# Fitting a nanobody to a charged helical surface of Blattabacterium thioredoxin

This site on Blattabacterium thioredoxin posed a mixed chemical problem: a small hydrophobic patch at the end of a helix lay among acidic and basic side chains. A binder had to cover the patch without stripping water from charges it could not compensate.

Target sequence: MLQEINDGNFEKLISESKNPVMVDFWAPWCAPCRALSILLEEIFSEYHTKVSVFKLNVDNNPKISSKYGIRSIPTMIFFKNGKKKDLHIGILSKEDIRKKLDALIVT

Starting nanobody (VHH): QLQLVESGGGLVQAGGSMRLSCAASGTISGFVVGWHRQAPGKQRELVAKIRKEFTSYDDSVKGRFTISRDNTKNTVYLQMNSLKVEDTAVYYCAAERVYGGGEEYWGQGTQVTVSS

Predicted starting complex, target first:
């Protein structure tokens, strides 16, 4: 089960992570978000030693959601060395997510 | 357990070219493979790495060095062009498993010496 993060710990987790980080912005009422979460559980089981994967519930975390301009969900934001590297709005296939993570690990 | 053996190092004049090879004892498809270097009196630094079609380079070597791989030979190459004296170092190949426990394997290194 992917770790939930919040307004209080987001900046610390992103800035202190030695691995690249992917954050899934979601909400429980969002059907495509729930479908993406299933894919992400499998992806994280593959990548957990190389990438950190977190979820942030936008209903409960307005500070971070506002900071990153989240206007639709799901949205995935990719970080490395504390900096935003990529962003995707909407669902992706498992293979497309793997490609983004492989690029993030290398670049 | 994966074993890595570097080859291709030696003495080269500034402005010259050299290709390093990193031969792996098994498949490298599940790994990120990189070249690192350690100059005398300096810390080991990442030079280039490759995962599938994705590559990245240290700024000091961009445009001069190219990392590539041949999965049929389980070999990763570092093509080094326009060599400078400051490229003198021991070059190490390293492979880091992407899936599972994240095991990391290193070669013993090959010396590259660039003379002016």
């Amino acid at each position: 089960m992917l770790q939930e993060i919040n307004d209080g710990n987001f900046e610390k987790l992103i800035s202190e992570s030695k691995n690249p980080v992917m954050v899934d912005f979601w909400a429980p009422w969002c059907a495509p978000c729930r479908a993406l979460s299933i894919l992400l559980e499998e992806i994280f089981s593959e990548y957990h030693t190389k990438v950190s994967v977190f979820k942030l519930n936008v209903d409960n975390n307005p500070k971070i959601s506002s900071k990153y301009g989240i206007r639709s969900i799901p949205t995935m934001i990719f970080f490395k060395n504390g900096k935003k590297k990529d962003l995707h709005i909407g669902i992706l296939s498992k293979e497309d997510i793997r490609k983004k993570l492989d690029a993030l690990i290398v670049t | 357990q994966l074993q890595l053996v570097e080859s291709g190092g030696g003495l080269v004049q500034a402005g010259g070219s050299m290709r390093l090879s990193c031969a792996a004892s098994g498949t490298i498809s599940g790994f990120v493979v990189g070249w690192h270097r350690q100059a005398p009196g300096k810390q080991r630094e990442l030079v280039a790495k490759i995962r599938k079609e994705f590559t990245s380079y240290d700024d000091s070597v961009k445009g001069r060095f190219t990392i590539s791989r041949d999965n049929t030979k389980n070999t990763v190459y570092l093509q080094m062009n326009s060599l400078k004296v400051e490229d003198t170092a021991v070059y190490y190949c390293a492979a880091e498993r992407v899936y599972g426990g994240g095991e990391e394997y290193w070669g013993q290194g090959t010396q590259v010496t660039v003379s002016s």

All structures and binding effects here were computed, so they are plausible estimates rather than measurements. Numbering is sequential along each chain and follows no antibody scheme.

At the start, the binder's CDR2 lay against the target helix bearing Asp102, Ala103, Ile105 and Val106, while CDR3 met the target stretch from Glu46 to Lys50. Each trial was built on, and compared with, the best variant so far, called the working design.

## 1. Gly100Tyr

The Gly100Tyr change was predicted to hurt binding. This CDR3 glycine had hydrogen-bonded through its backbone to target Thr49, and the variant could not be placed reliably. Glycine allows backbone shapes that other residues resist, so the loop may have needed its flexibility or small size.

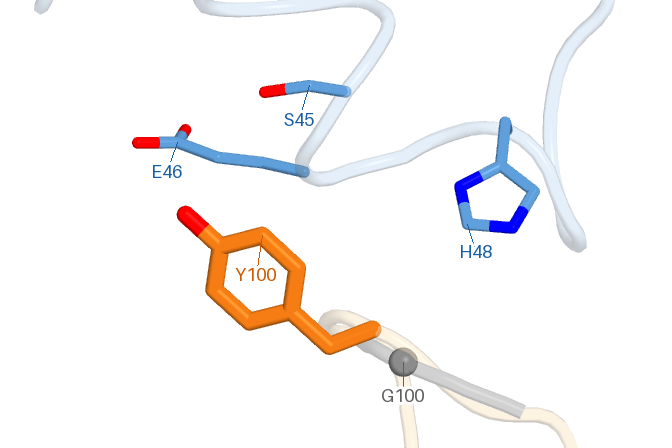
Gly100Tyr, with the old residue in gray, the new side chain in orange and target Ser45, Glu46 and His48 in blue. The close-ups each come from a single predicted structure, whose polar contacts are dashed; the text goes by what most predictions agree on, which may be fewer bonds.

## 2. Ser56Tyr

Predicted binding by the Ser56Tyr variant trailed that of the working design. In CDR2, Ser56 had rested against target Val106 and hydrogen-bonded to its backbone. Tyrosine holds its hydroxyl much farther out, so it probably gave up a bond that was useful in this background, although its own position was uncertain.

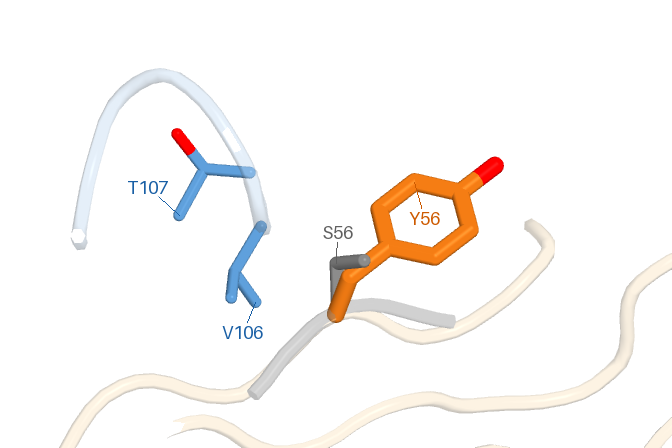
Ser56Tyr beside target Val106 and Thr107.

## 3. Val98Ile

The expected effect of Val98Ile was weaker binding. The CDR3 valine had leaned on target Tyr47, and no dependable arrangement emerged with isoleucine. The contacts did not explain why an extra methylene was costly here.

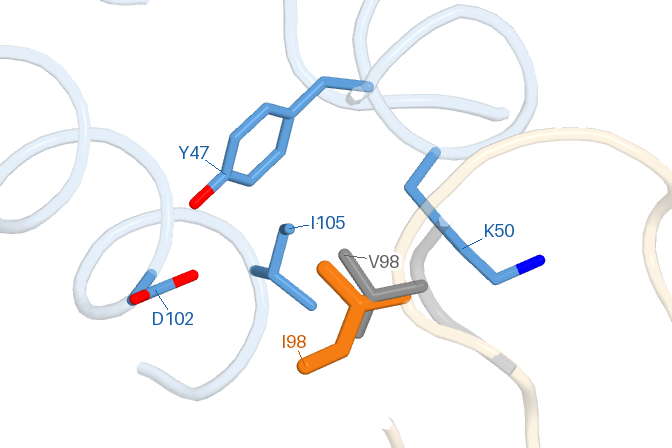
Val98Ile laid onto the earlier design's pose, with target Tyr47, Lys50, Asp102 and Ile105.

## 4. Lys49Asp + Ser56Gly

With Lys49Asp + Ser56Gly, modelled affinity was lowered relative to the working design. Both CDR2 residues had touched target Val106, with the lysine hydrogen-bonding to the target backbone at Ile105 and the serine at Val106. Aspartate might have eased repulsion from nearby target Lys80, but the variant had no convincing placement. Losing the hydrogen bonds may have mattered more, though neither substitution was tested alone.

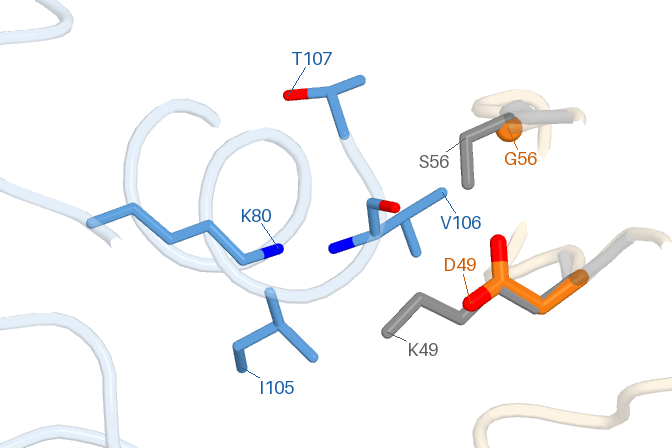
Lys49Asp + Ser56Gly laid onto the earlier design's pose, with target Lys80, Ile105, Val106 and Thr107.

## 5. Gly102Gln

The Gly102Gln change hurt computed binding. This CDR3 glycine had only grazed target Thr49 and Lys50, yet glutamine left the complex poorly defined. So little contact could not account for the result, and an effect on loop shape was one possibility.

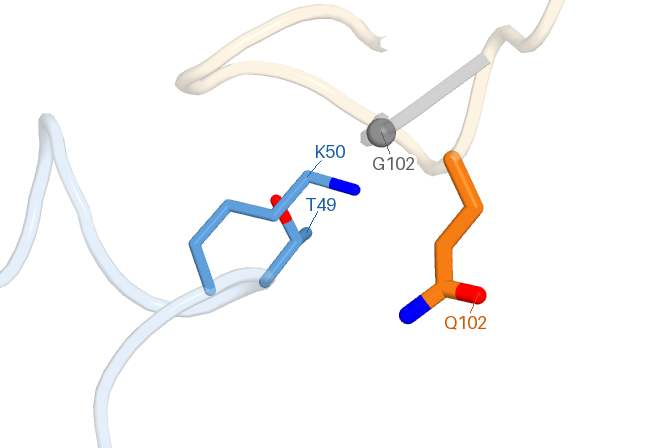
Gly102Gln near target Thr49 and Lys50.

## 6. Val32Ile + Phe54Met

Modelled binding by the Val32Ile + Phe54Met variant fell behind that of the working design. Val32 in CDR1 had scarcely reached target Ile105 and Val106, whereas Phe54 in CDR2 had covered target Lys99, Asp102, Ala103 and Val106. The new contacts were unresolved. Trading a flat ring for a flexible chain could have loosened the packing, but the two effects were inseparable.

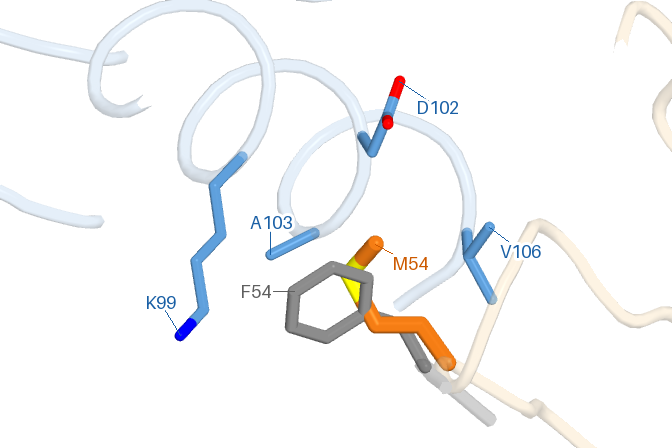
Phe54Met with target Lys99, Asp102, Ala103 and Val106.

## 7. Arg51Phe

The predicted effect of Arg51Phe was stronger binding. The CDR2 arginine had lain against target Asp102 and Val106, forming a salt bridge with the aspartate. Phenylalanine kept both packing partners without the bridge, while binder Phe54 lost touch with target Lys99. Exposed salt bridges often gain little over hydration, so a rigid nonpolar cover for the valine was plausibly worth more. Arg51Phe was carried forward.

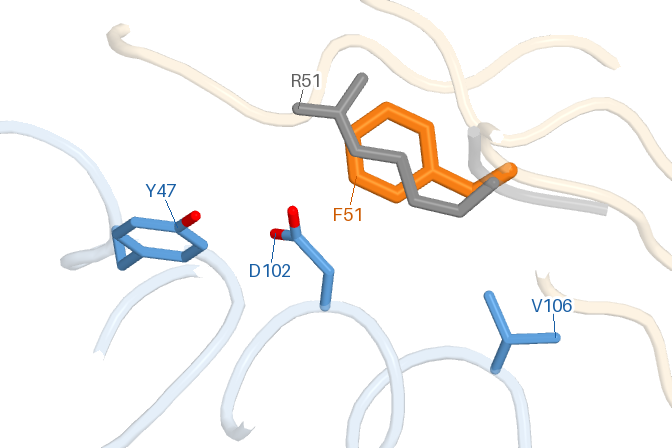
Arg51Phe with target Tyr47, Asp102 and Val106.

## 8. Phe54Leu + Val98Ala + Tyr99Gly

With Phe54Leu + Val98Ala + Tyr99Gly, computed affinity dropped far below that of the new working design. Binder Phe54 had covered target Asp102, Ala103 and Val106, and binder Val98 and Tyr99 had both met target Tyr47. All three side chains shrank, and no reliable complex remained, suggesting that too much packing surface had been removed.

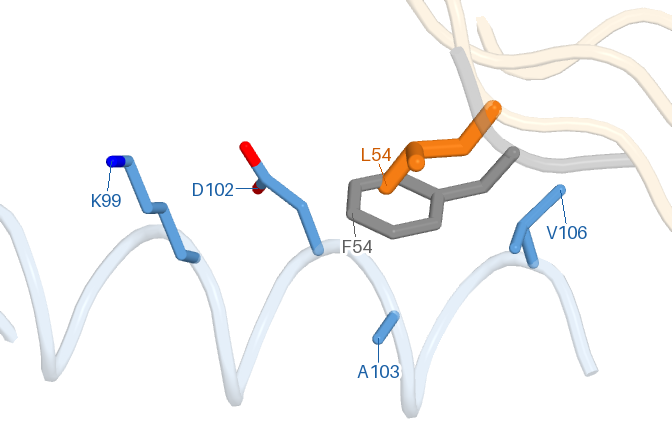
Phe54Leu with target Lys99, Asp102, Ala103 and Val106.

## 9. Lys52His + Glu96Trp + Gly101Leu

The Lys52His + Glu96Trp + Gly101Leu change badly hurt predicted binding. Salt bridges had joined Lys52 in CDR2 to target Asp102, and Glu96 in CDR3 to target Lys50, while binder Gly101 had brushed target Thr49. The variant's orientation was uncertain. Lost charge pairing, added bulk in CDR3 or both could have been responsible.

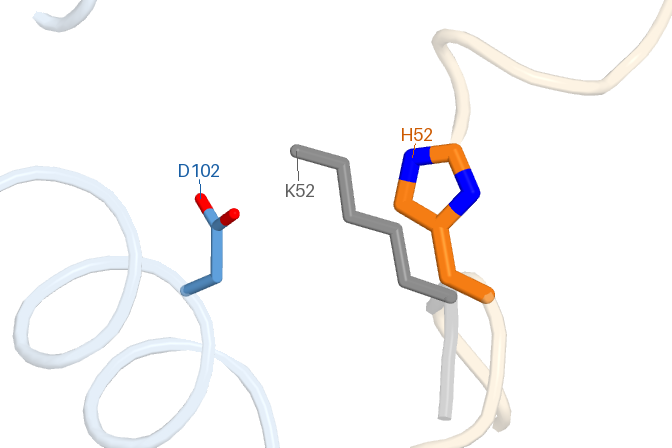
Lys52His laid onto the earlier design's pose, with target Asp102.

## 10. Phe51Ser

Expected binding by the Phe51Ser variant lagged far behind that of the working design. The ring had rested on target Asp102 and Val106, and with serine the binder found no clear seat. The predicted order here, phenylalanine above arginine and far above serine, suggested a need for enough side chain to reach the helix, preferably nonpolar.

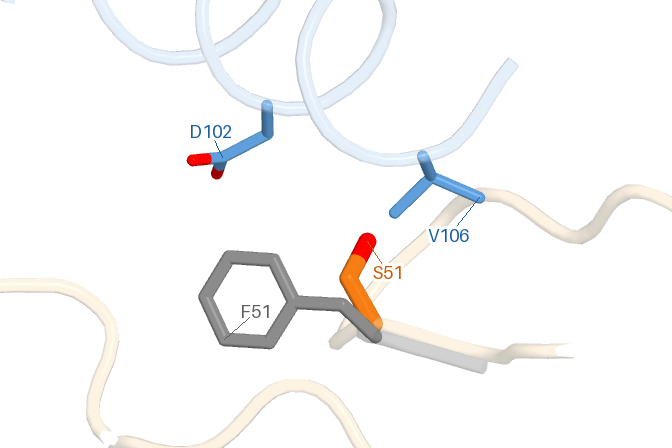
Phe51Ser beside target Asp102 and Val106.

## 11. Tyr99Trp + Gly100Gln + Gly101Asp

The modelled effect of Tyr99Trp + Gly100Gln + Gly101Asp was much weaker binding. In the working design, binder Tyr99 had contacted target Tyr47, the Gly100 backbone had hydrogen-bonded to target Thr49 and the backbone of target Glu46, and Gly101 had skimmed that threonine. No trustworthy contacts replaced these. As in trial 1, losing glycine may have distorted the loop, although tryptophan could also have contributed.

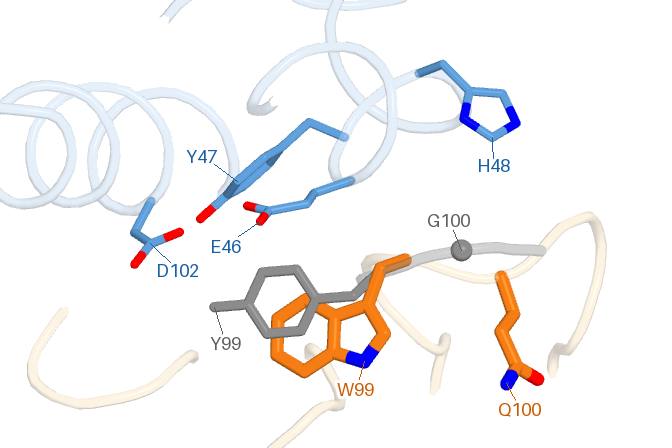
Tyr99Trp + Gly100Gln with target Glu46, Tyr47, His48 and Asp102.

## 12. Lys49Tyr + Glu96Gln + Gly100Asn

With Lys49Tyr + Glu96Gln + Gly100Asn, predicted affinity was sharply lowered. On the binder, Lys49 had bonded to the backbone of target Ile105, Glu96 had paired with target Lys50, and Gly100 had held target Glu46 and Thr49. The variant could not be positioned with confidence, perhaps because polar anchors in both loops were disturbed together.

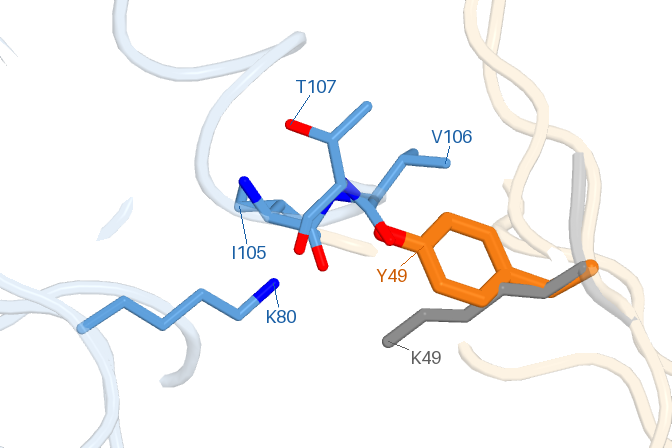
Lys49Tyr laid onto the earlier design's pose, with target Lys80, Ile105, Val106 and Thr107.

## 13. Phe54Trp + Glu96Ala + Val98Leu

The Phe54Trp + Glu96Ala + Val98Leu change was computed to hurt binding severely. It enlarged the ring lying on target Asp102, Ala103 and Val106, removed the charge facing target Lys50, and reshaped the side chain beside target Tyr47. Without a credible bound structure, crowding could not be distinguished from loss of the salt bridge.

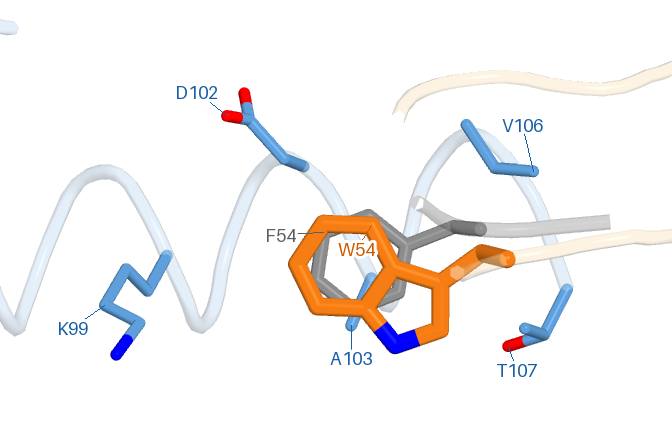
Phe54Trp with target Lys99, Asp102, Ala103, Val106 and Thr107.

## 14. Glu96Ala + Tyr99Phe

Predicted binding by the Glu96Ala + Tyr99Phe variant trailed that of the working design. Alanine lost the salt bridge to target Lys50 and made no lasting contact, while phenylalanine kept target Tyr47 and also reached Glu46. Elsewhere, binder Lys49 and Ser56 lost their hydrogen bonds to the target backbone, and binder Val98 left target Tyr47. The glutamate may have helped align the whole interface, but the missing tyrosine hydroxyl could not be excluded as a cause.

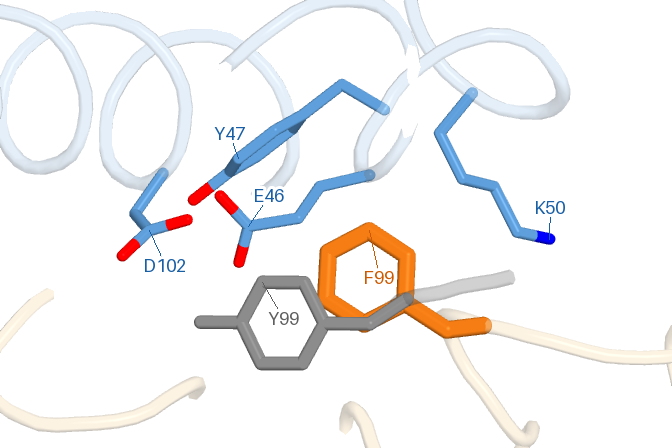
Tyr99Phe with target Glu46, Tyr47, Lys50 and Asp102.

## 15. Phe54Tyr + Tyr99Arg

The expected effect of Phe54Tyr + Tyr99Arg was much stronger binding. Binder Tyr54 preserved the ring's contacts with target Asp102, Ala103 and Val106. Binder Arg99 still lay against target Tyr47 and added packing and a salt bridge with target Glu46. It also pressed against the like-charged target Arg98, and binder Gly100 lost its bond to target Thr49.

Arginine can pack with its stem while pairing its tip with an acid, which may have suited this spot, though the gain could not be assigned to either substitution alone. Both joined Phe51 in the working design.

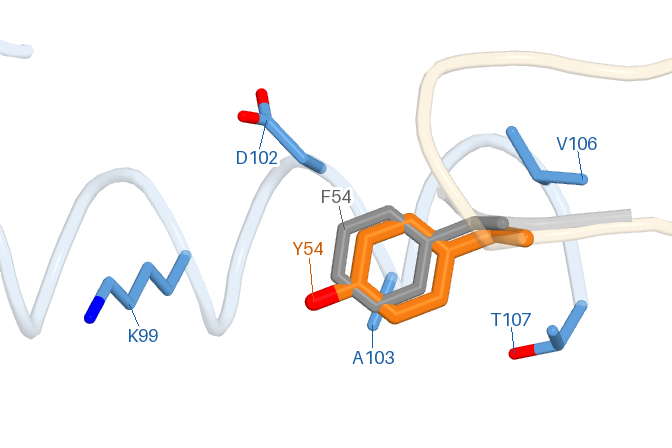
Phe54Tyr with target Lys99, Asp102, Ala103, Val106 and Thr107.

## 16. Val32Ile + Ser56Tyr + Val98Ile

With Val32Ile + Ser56Tyr + Val98Ile, modelled affinity was raised above that of the working design. Binder Ile98 settled against target Asp102 and Ile105, whereas valine had met target Tyr47. Binder Ile32 only brushed target Lys50, Ile105 and Val106, and Tyr56 exchanged the serine's hydrogen bond for glancing contact with target Val106 and Thr107. Binder Gly100 regained its bond to target Thr49, while binder Lys52 lost its packing and salt bridge with target Asp102.

All three were kept, although Ser56Tyr and Val98Ile had each ranked worse alone, and Val32Ile had done so in a pair. Their value apparently depended on one another or on the substitutions adopted in between.

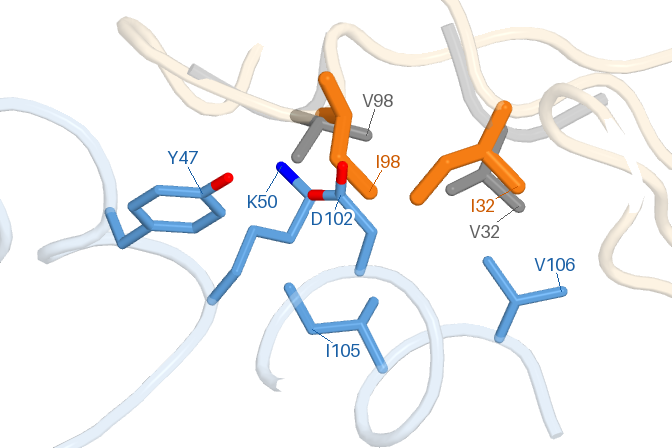
Val98Ile + Val32Ile with target Tyr47, Lys50, Asp102, Ile105 and Val106.

## The best design and what the target favored

The best design carried Val32Ile + Arg51Phe + Phe54Tyr + Ser56Tyr + Val98Ile + Tyr99Arg. Its predicted binding was far better than that of the start, and its interface was modelled with confidence.

Final sequence: QLQLVESGGGLVQAGGSMRLSCAASGTISGFIVGWHRQAPGKQRELVAKIFKEYTYYDDSVKGRFTISRDNTKNTVYLQMNSLKVEDTAVYYCAAERIRGGGEEYWGQGTQVTVSS

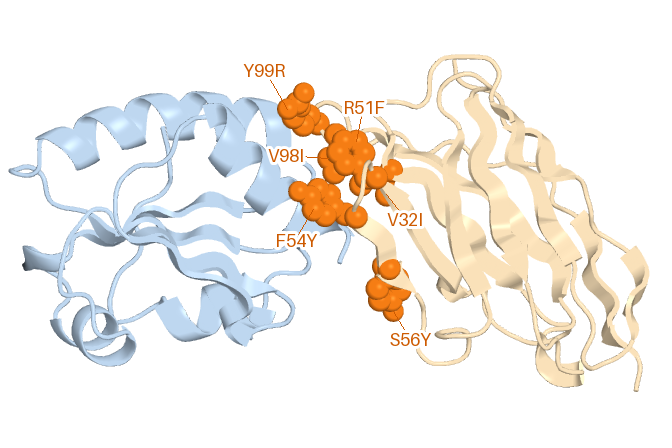
The whole final complex, with the target in pale blue, the binder in pale orange and side chains that differ from the start as orange spheres.

On the target helix, the predictions favored aromatic rings at binder positions 51 and 54, together covering target Asp102, Ala103 and Val106. Binder Lys49 supplied a hydrogen bond to the backbone of target Ile105 despite a nearby like charge, and in the final background Ile98 added nonpolar packing on that same residue.

In CDR3, they favored an acid at position 96 facing target Lys50, which the backbone of binder Arg97 also hydrogen-bonded. They favored arginine at 99 against target Glu46 and Tyr47, although its salt bridge was not evident in the final model, and glycine at 100 for backbone bonds to target Glu46 and Thr49.

The predictions argued against a small polar residue at binder position 51 and against replacing the CDR3 glycines. Every variant lacking binder Lys49 or Glu96 also ranked lower, though always alongside other substitutions. Preferences at binder positions 56 and 98, and possibly 32, depended on context, so substitutions there were best judged together with the rest of the interface.